Designing a nanobody against a PemK-like, MazF-like toxin

The target was a PemK-like, MazF-like toxin from a type II toxin-antitoxin system. The site on it combined strand residues with neighbouring loops.

Target sequence: MTDEDPVYDRGDVVYGDDPFKGEEDARPWVIISNHGDKPFHGEQYIALTLTTKSWMDGLIEIPETAWIRGGTPDKSRIVPWGVQSIDADDIEFWQGTVDEQILDEAIAALIDEIADETTVDEDN

Starting nanobody (VHH) sequence: QVQLVESGGGLVQAGGSLRLSCAASGSIFIILEMGWYRQAPGKQRELVAAITLGGRTEYADSVKGRFTISRGNAKNTVYLQMNSLSVEDTAVYYCAAAVQTKKRPPWGEESYQYWGQGTQVTVSS

Predicted starting complex, target first:
Amino acid sequence: MTDEDPVYDRGDVVYGDDPFKGEEDARPWVIISNHGDKPFHGEQYIALTLTTKSWMDGLIEIPETAWIRGGTPDKSRIVPWGVQSIDADDIEFWQGTVDEQILDEAIAALIDEIADETTVDEDN
Amino acid sequence: QVQLVESGGGLVQAGGSLRLSCAASGSIFIILEMGWYRQAPGKQRELVAAITLGGRTEYADSVKGRFTISRGNAKNTVYLQMNSLSVEDTAVYYCAAAVQTKKRPPWGEESYQYWGQGTQVTVSS
Repeated sequence: MTDEDPVYDRGDVVYGDDPFKGEEDARPWVIISNHGDKPFHGEQYIALTLTTKSWMDGLIEIPETAWIRGGTPDKSRIVPWGVQSIDADDIEFWQGTVDEQILDEAIAALIDEIADETTVDEDN
Repeated sequence: QVQLVESGGGLVQAGGSLRLSCAASGSIFIILEMGWYRQAPGKQRELVAAITLGGRTEYADSVKGRFTISRGNAKNTVYLQMNSLSVEDTAVYYCAAAVQTKKRPPWGEESYQYWGQGTQVTVSS
């Protein structure tokens, strides 16, 4: 047993299997769950999928300046409704890290996708 | 097995320009970052410039405004345009590449798994 099990943090983009599509459908995911005292930290992560498709509304563009490290081969966009719990064992590669500003935007968009219209945002 | 081949080094007069190229071949993994390091005799190897696959660039303070890193259309090639060269820029310049890894790599020089043989740049006064 080694002490070097990978631990990923919010904003890391990883390449891994889609839990519902099997190993041949590996794709990039941006981790939105934080590191630390969350249940199953290091074993499971909450993530949003990325896509190269550009024709859907509501996708979050990742500008060049948002990639702190790494990137994807083709321009990718965050899918706010593409949320999954990802098993650490299904992660094949670390791809990069996006900045906190783009991550906050993606999380806000996810919240908008699931919020009830009557409870939507009363910030003043 | 990734191989990096640098080109474009040579002798140049102070105030002049050179353009370095580095081509990566043989990688079955996506190349996430490429960069240029340099080492003058008796000194530690230092970062000159780096570019991520996402397009973010980084430069050493000593070269900002004079050097520009860019990525070729194939994304496995990196260039370093060096303008306003001075004798302090004399060094062996190394291309470096970081590929996908299971773990998030450390920052800095240790993040690069593959290195070129180096190309000499000599700036004469």

Every statement about binding came from a prediction of the interface, and the structures too were computed, not measured. Residues were numbered sequentially along each chain, without an antibody numbering scheme.

In the starting model, the binder's CDR2 lay along the target loop from Trp67 to Pro73. CDR1 and CDR3 touched both this loop and the target strand bearing Phe93, Trp94 and Gln95, and CDR3 also reached the target's acidic N-terminal segment. Each variant was made from, and compared with, the working design, meaning the best one up to that point.

1. R56L/Q100T ranked far lower than the starting design. Binder Arg56 in CDR2 had rested against target Trp67 and Ile68, while binder Gln100 in CDR3 had touched target Phe93 and hydrogen-bonded to Gln95. Both replacements were shorter and may have fitted these surfaces poorly. The variant could not be placed reliably on the target, however, so its contacts were unknown.

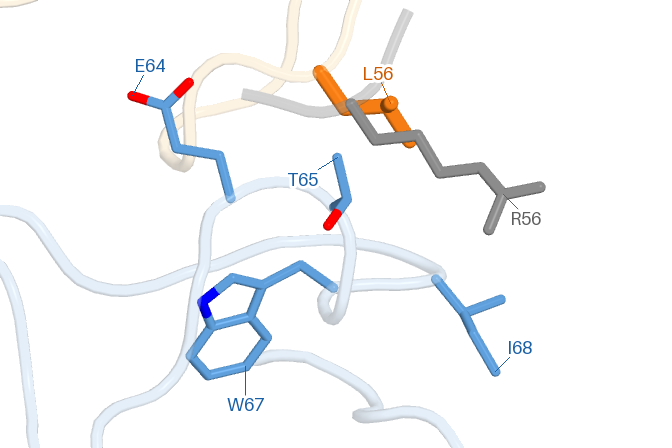
R56L beside target Glu64, Thr65, Trp67 and Ile68, with the old side chain in gray, the new one in orange and target residues in blue. Here and below, any dashes link polar atoms that lie close in one sampled model; the text follows the consensus of the predictions, so the two can differ.

2. With T52S/L53F, predicted binding was much weaker. Both CDR2 residues had hydrogen-bonded to the backbone of target Gly70, and binder Leu53 had also lain along target Gly71, Thr72 and Pro73. Serine removed a methyl group and phenylalanine added a rigid ring where the chains ran close together. Either could have disturbed the fit, but no dependable model of the complex emerged.

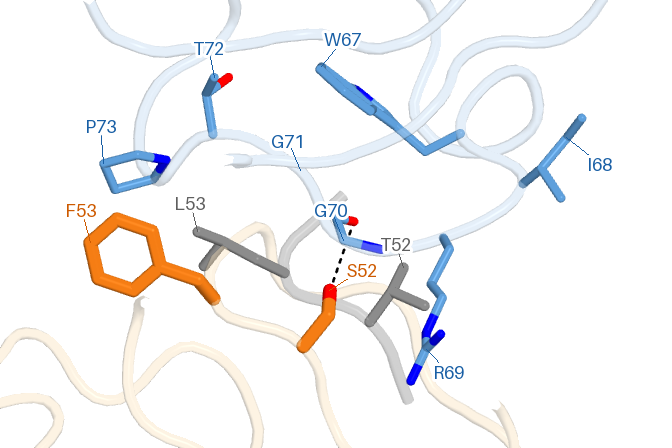
T52S/L53F beside the target loop from Trp67 to Pro73.

3. L32D/T52R ranked lower. Binder Leu32 in CDR1 had covered target Trp94 and Gln95, whereas aspartate, short and charged, made no lasting contact. Binder Arg52 still touched target Gly70 but lacked threonine's hydrogen bond and its contact with target Arg69. Binder Glu33 also lost its salt bridge to that arginine and its bond to target Gly70, and binder Ile30 left target Pro73. Lost hydrophobic contact and a new positive charge near the target's arginine were both plausible causes.

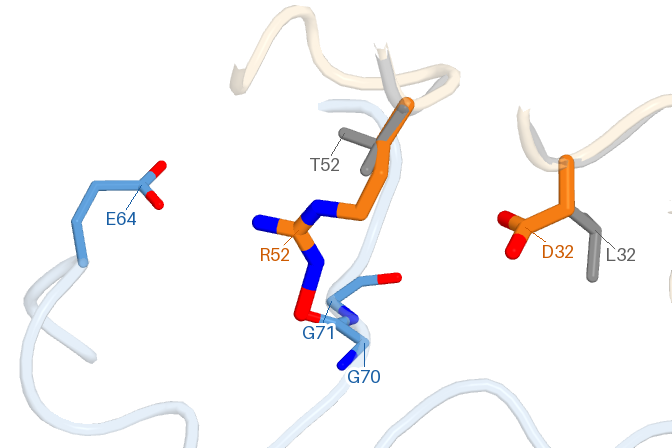
L32D/T52R with target Glu64, Gly70 and Gly71, the old binder superimposed on the new pose.

4. L32S/G55K weakened predicted binding. Binder Ser32 gave up leucine's contacts with target Trp94 and Gln95, while binder Lys55 reached target Glu64, which glycine had only grazed. Hydrogen bonds from binder Glu33 and Lys102 to the target backbone at Gly70 and Ile91, respectively, disappeared. Together with the previous variant, this suggested that position 32 needed a hydrophobic side chain, although neither variant changed it alone.

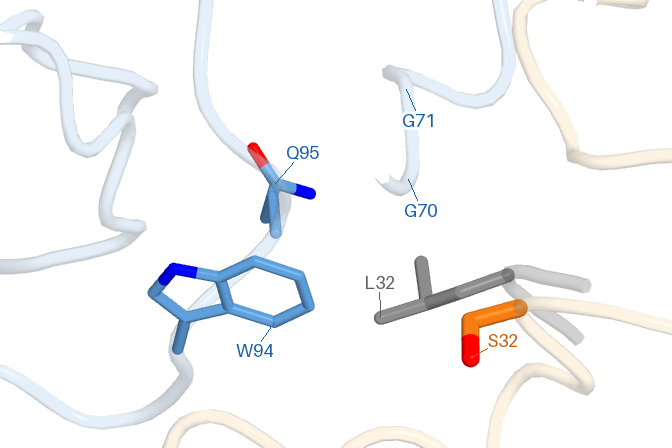
L32S near target Gly70, Gly71, Trp94 and Gln95.

5. T52I/K102F ranked higher and became the working design. Binder Ile52 lost threonine's hydrogen bond but stayed against target Arg69 and Gly70 and added Trp67. Isoleucine is branched like threonine, and its larger nonpolar surface probably suited the indole ring. In CDR3, binder Phe102 kept the backbone hydrogen bond to target Tyr8 and lost lysine's bond to target Ile91. The pair was favored even though binder Arg104 came close to the like charge of target Arg69, but the credit could not be divided between the substitutions.

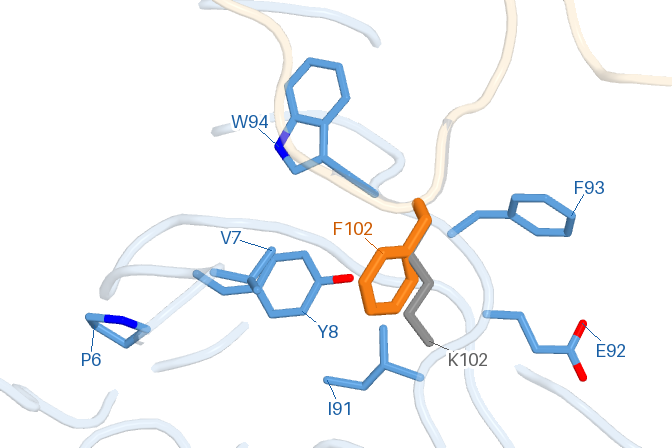
K102F among target Pro6 to Tyr8 and Ile91 to Trp94.

6. Predicted binding was stronger with A98L/K103R, and both CDR3 substitutions were carried forward. Binder Ala98 had made no persistent contact, whereas leucine just reached target Arg69 and Trp94. Binder Arg103 lay against target Val7, as lysine had in the working design. Binder Phe102 gained contact with that valine, and binder Glu33 packed against target Arg69, although binder Pro105 lost its packing and Pro106 its hydrogen bond there. Leucine may have filled spare room, but these small, mixed changes did not clearly explain the gain.

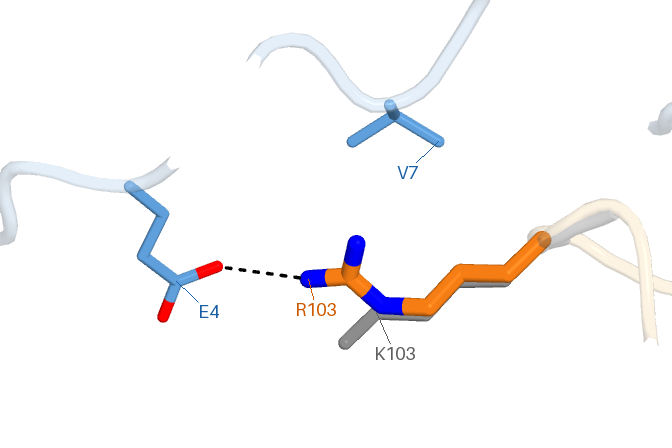
K103R beside target Glu4 and Val7.

7. L53Q/G54L ranked far below the working design. Binder Leu53 and Gly54 had each made a main-chain hydrogen bond with target Gly70, and both bonds vanished. The polar Gln53 only brushed target Gly71 to Pro73, while Leu54 met target Glu64 and Trp67. Binder Ile52 lost its hold on target Trp67 and Gly70. CDR2 seemed to have shifted off the loop, and new CDR3 contacts with target Ile68 and Arg69 did not compensate.

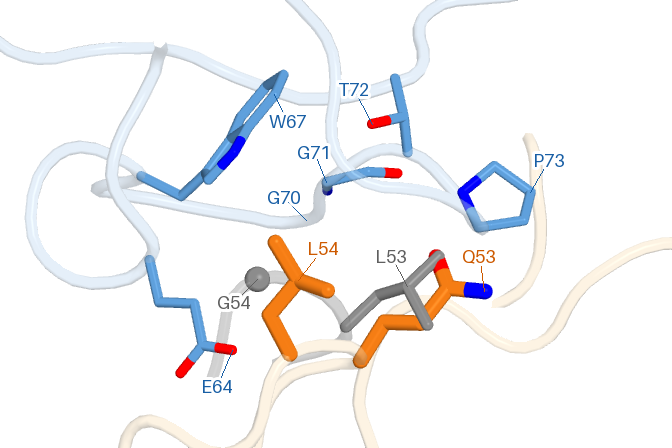
L53Q/G54L with target Glu64, Trp67 and Gly70 to Pro73.

8. Q100N/P105Y made predicted binding much weaker. Binder Asn100, one methylene shorter than glutamine, scarcely reached target Phe93 and made no hydrogen bond to Gln95. Binder Tyr105 kept the backbone bond to target Arg69 but lost proline's contact with target Trp94. Reduced cover of the two aromatic residues was a possible cause, as was a change in the shape of CDR3.

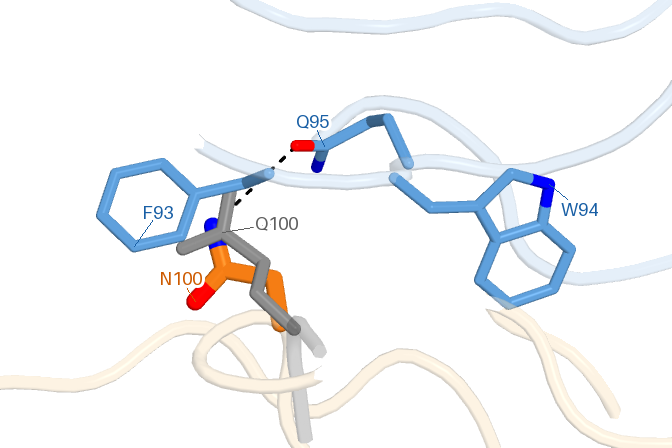
Q100N beside target Phe93, Trp94 and Gln95.

9. The variant G54S/Q100E ranked lower. Binder Ser54 preserved the main-chain bond with target Gly70 and added contact with Trp67. Binder Glu100 stayed on target Phe93 without bonding to Gln95, and binder Phe102 and Arg103 both left target Val7. The cost might have come from losing glycine's backbone freedom or from placing a negative charge against an aromatic ring.

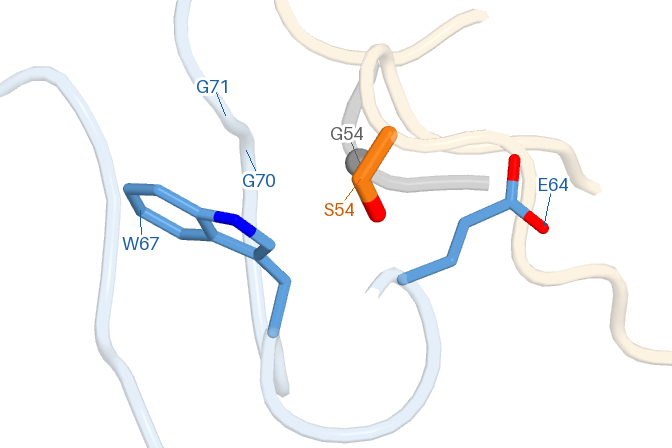
G54S near target Glu64, Trp67, Gly70 and Gly71.

10. For I52T/Q100Y, predicted binding was far weaker. Restoring threonine at binder position 52 recovered the hydrogen bond to target Gly70 but gave up contact with Trp67 and Ile68. Binder Arg56 also lost the bonds it had by then formed to the backbone of target Thr65 and Trp67. Binder Tyr100 touched target Phe93 but did not bond to Gln95. The result fitted a preference for nonpolar packing at position 52, though the bulky tyrosine could also have been responsible.

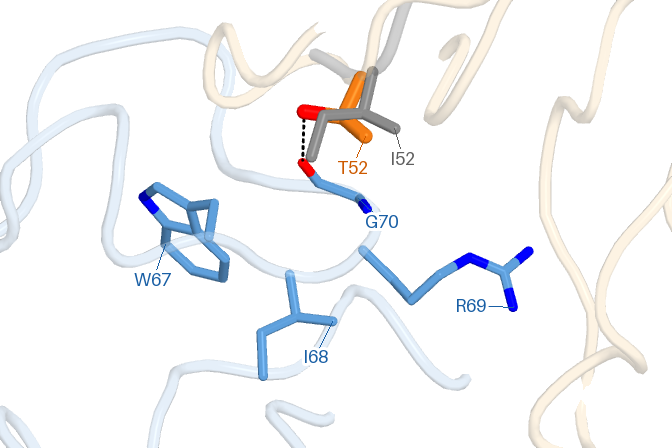
I52T against target Trp67, Ile68, Arg69 and Gly70.

11. L53F/R103K ranked much lower. Binder Phe53 touched only target Pro73, losing leucine's contacts with Gly71 and Thr72 and the main-chain bond with Gly70. Binder Lys103 and its neighbour Phe102 moved from target Val7 to Pro6. Lysine had been present in earlier working designs, whereas both variants with Phe53 fared very poorly, so the ring was the likelier cause. It was probably too bulky for the close approach of the backbones.

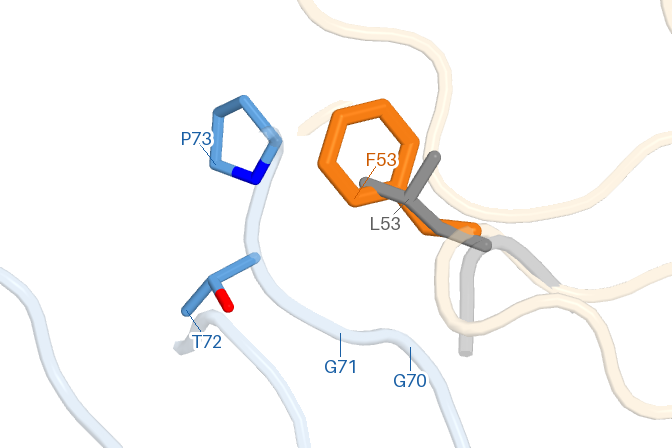
L53F beside target Gly70, Gly71, Thr72 and Pro73.

12. G54A/R56N gave weaker predicted binding. Binder Ala54 kept the bond with target Gly70 and touched Trp67, while binder Asn56 retained the bond to the backbone of target Trp67 but not Thr65. Farther away, CDR3 lost its contacts with target Val7 and the bond from binder Pro105 to target Arg69, while gaining contact with target Pro6 and Ile68. Even a methyl group at position 54 may have been unwelcome, although the shorter residue at 56 offered another explanation.

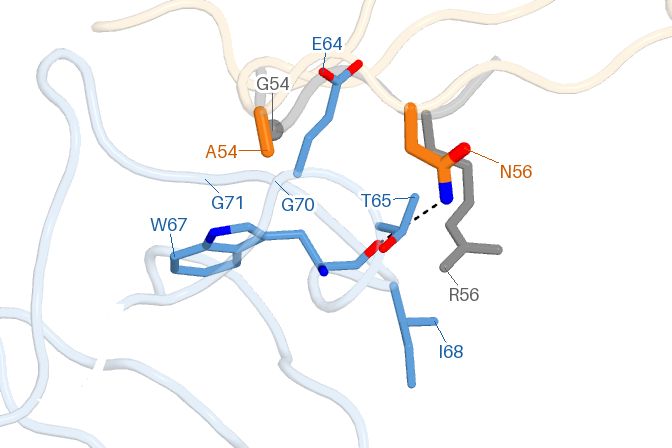
G54A/R56N with target Glu64, Thr65, Trp67, Ile68, Gly70 and Gly71.

13. I30W/P105L ranked about level with the working design and was not carried forward. Binder Trp30 in CDR1 rested on target Pro73, as isoleucine had. Binder Leu105 kept the backbone bond to target Arg69 but lost contact with Trp94. Unless opposing effects cancelled, both positions tolerated another hydrophobic residue. The same loss of contact at position 105 was therefore unlikely to explain variant 8 by itself.

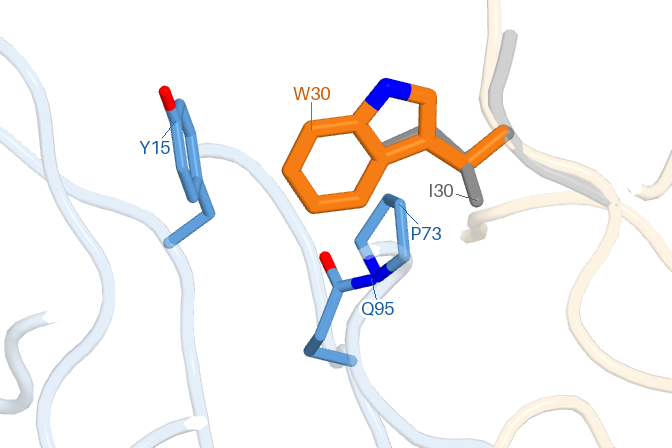
I30W near target Tyr15, Pro73 and Gln95.

14. Q100P/W107P strengthened predicted binding, and the variant became the working design. Binder Pro100 remained on target Phe93 without the hydrogen bond to Gln95, and binder Pro107 only skimmed target Arg69, where tryptophan had packed. Meanwhile, binder Leu98 settled onto target Trp94 and binder Ser111 hydrogen-bonded to target Arg69. Because proline restricts the backbone, the pair may have held CDR3 in a favorable shape. Glutamine's hydrogen bond was evidently dispensable here, so its loss alone was a poor explanation for the earlier results at position 100.

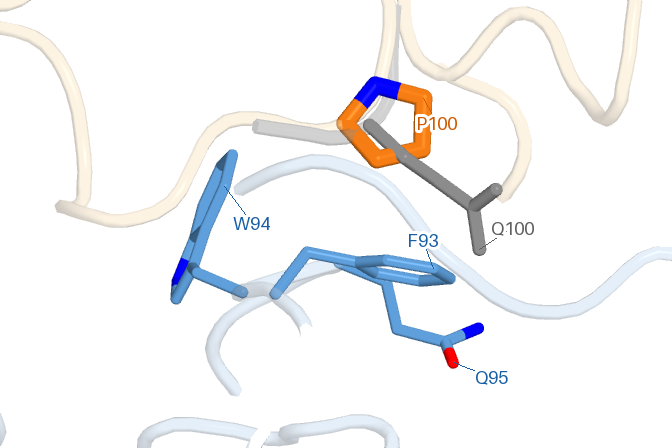
Q100P beside target Phe93, Trp94 and Gln95.

15. G54Y/S111I ranked far lower. Binder Tyr54 touched target Glu64 and Trp67 and hydrogen-bonded to Thr72, but lost the main-chain bond with Gly70. Binder Ile111 in CDR3 replaced serine's hydrogen bond to target Arg69 with simple packing. Despite some added contacts elsewhere, binder Glu33 lost its bond to target Gly70, and binder Ile52 left target Trp67 and Arg69. As in variant 7, a large residue at position 54 appeared to make contacts at its neighbours' expense.

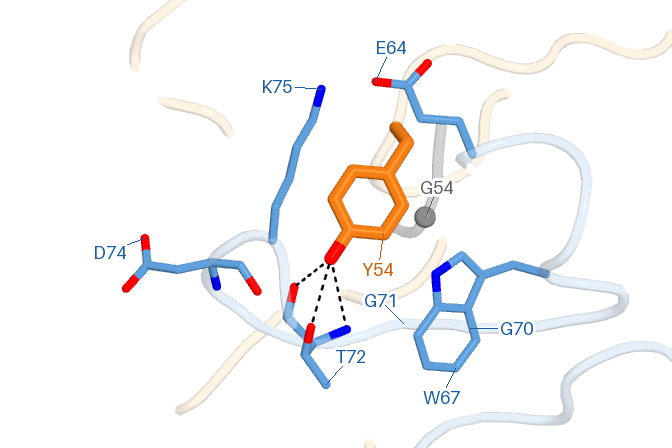
G54Y among target Glu64, Trp67, Gly70 to Thr72, Asp74 and Lys75.

The best design overall was variant 14, which carried T52I/A98L/Q100P/K102F/K103R/W107P. It ranked far higher than the start, and its interface was predicted with confidence.

Final sequence: QVQLVESGGGLVQAGGSLRLSCAASGSIFIILEMGWYRQAPGKQRELVAAIILGGRTEYADSVKGRFTISRGNAKNTVYLQMNSLSVEDTAVYYCAALVPTFRRPPPGEESYQYWGQGTQVTVSS

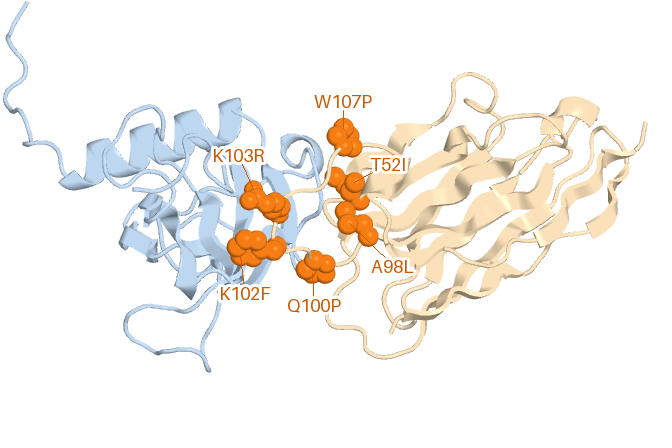
The whole final complex, with the target in pale blue, the binder in pale orange and side chains that differ from the start as orange spheres.

Since substitutions always came in pairs, preferences at single positions remained inferences. At the target loop, the predictions favored a close-fitting CDR2, with branched, nonpolar Ile52 against target Trp67, Leu53 along target Gly71 to Pro73, and no side chain at position 54. This arrangement preserved the main-chain bonds to target Gly70. Target Arg69 was met by the binder's acidic Glu33, the hydroxyl of Ser111 and the backbone at position 105.

At the target's Phe93 and Trp94, the predictions favored nonpolar cover from binder Phe29, Leu32, Leu98 and Pro100, supported by a main-chain bond from Thr101 in a proline-rich CDR3. Binder Phe102 and Arg103 lay against target Val7, and binder Arg104, never varied, supplied a positive charge for target Asp9 and Asp12. Binder positions 30 and 105 appeared to allow some hydrophobic variation. The predictions disfavored variants with a small polar or charged residue at binder position 32, a polar or charged one at 52, an aromatic or polar one at 53, or any of the side chains tried at 54. At position 100, only proline replaced glutamine in a variant that ranked higher.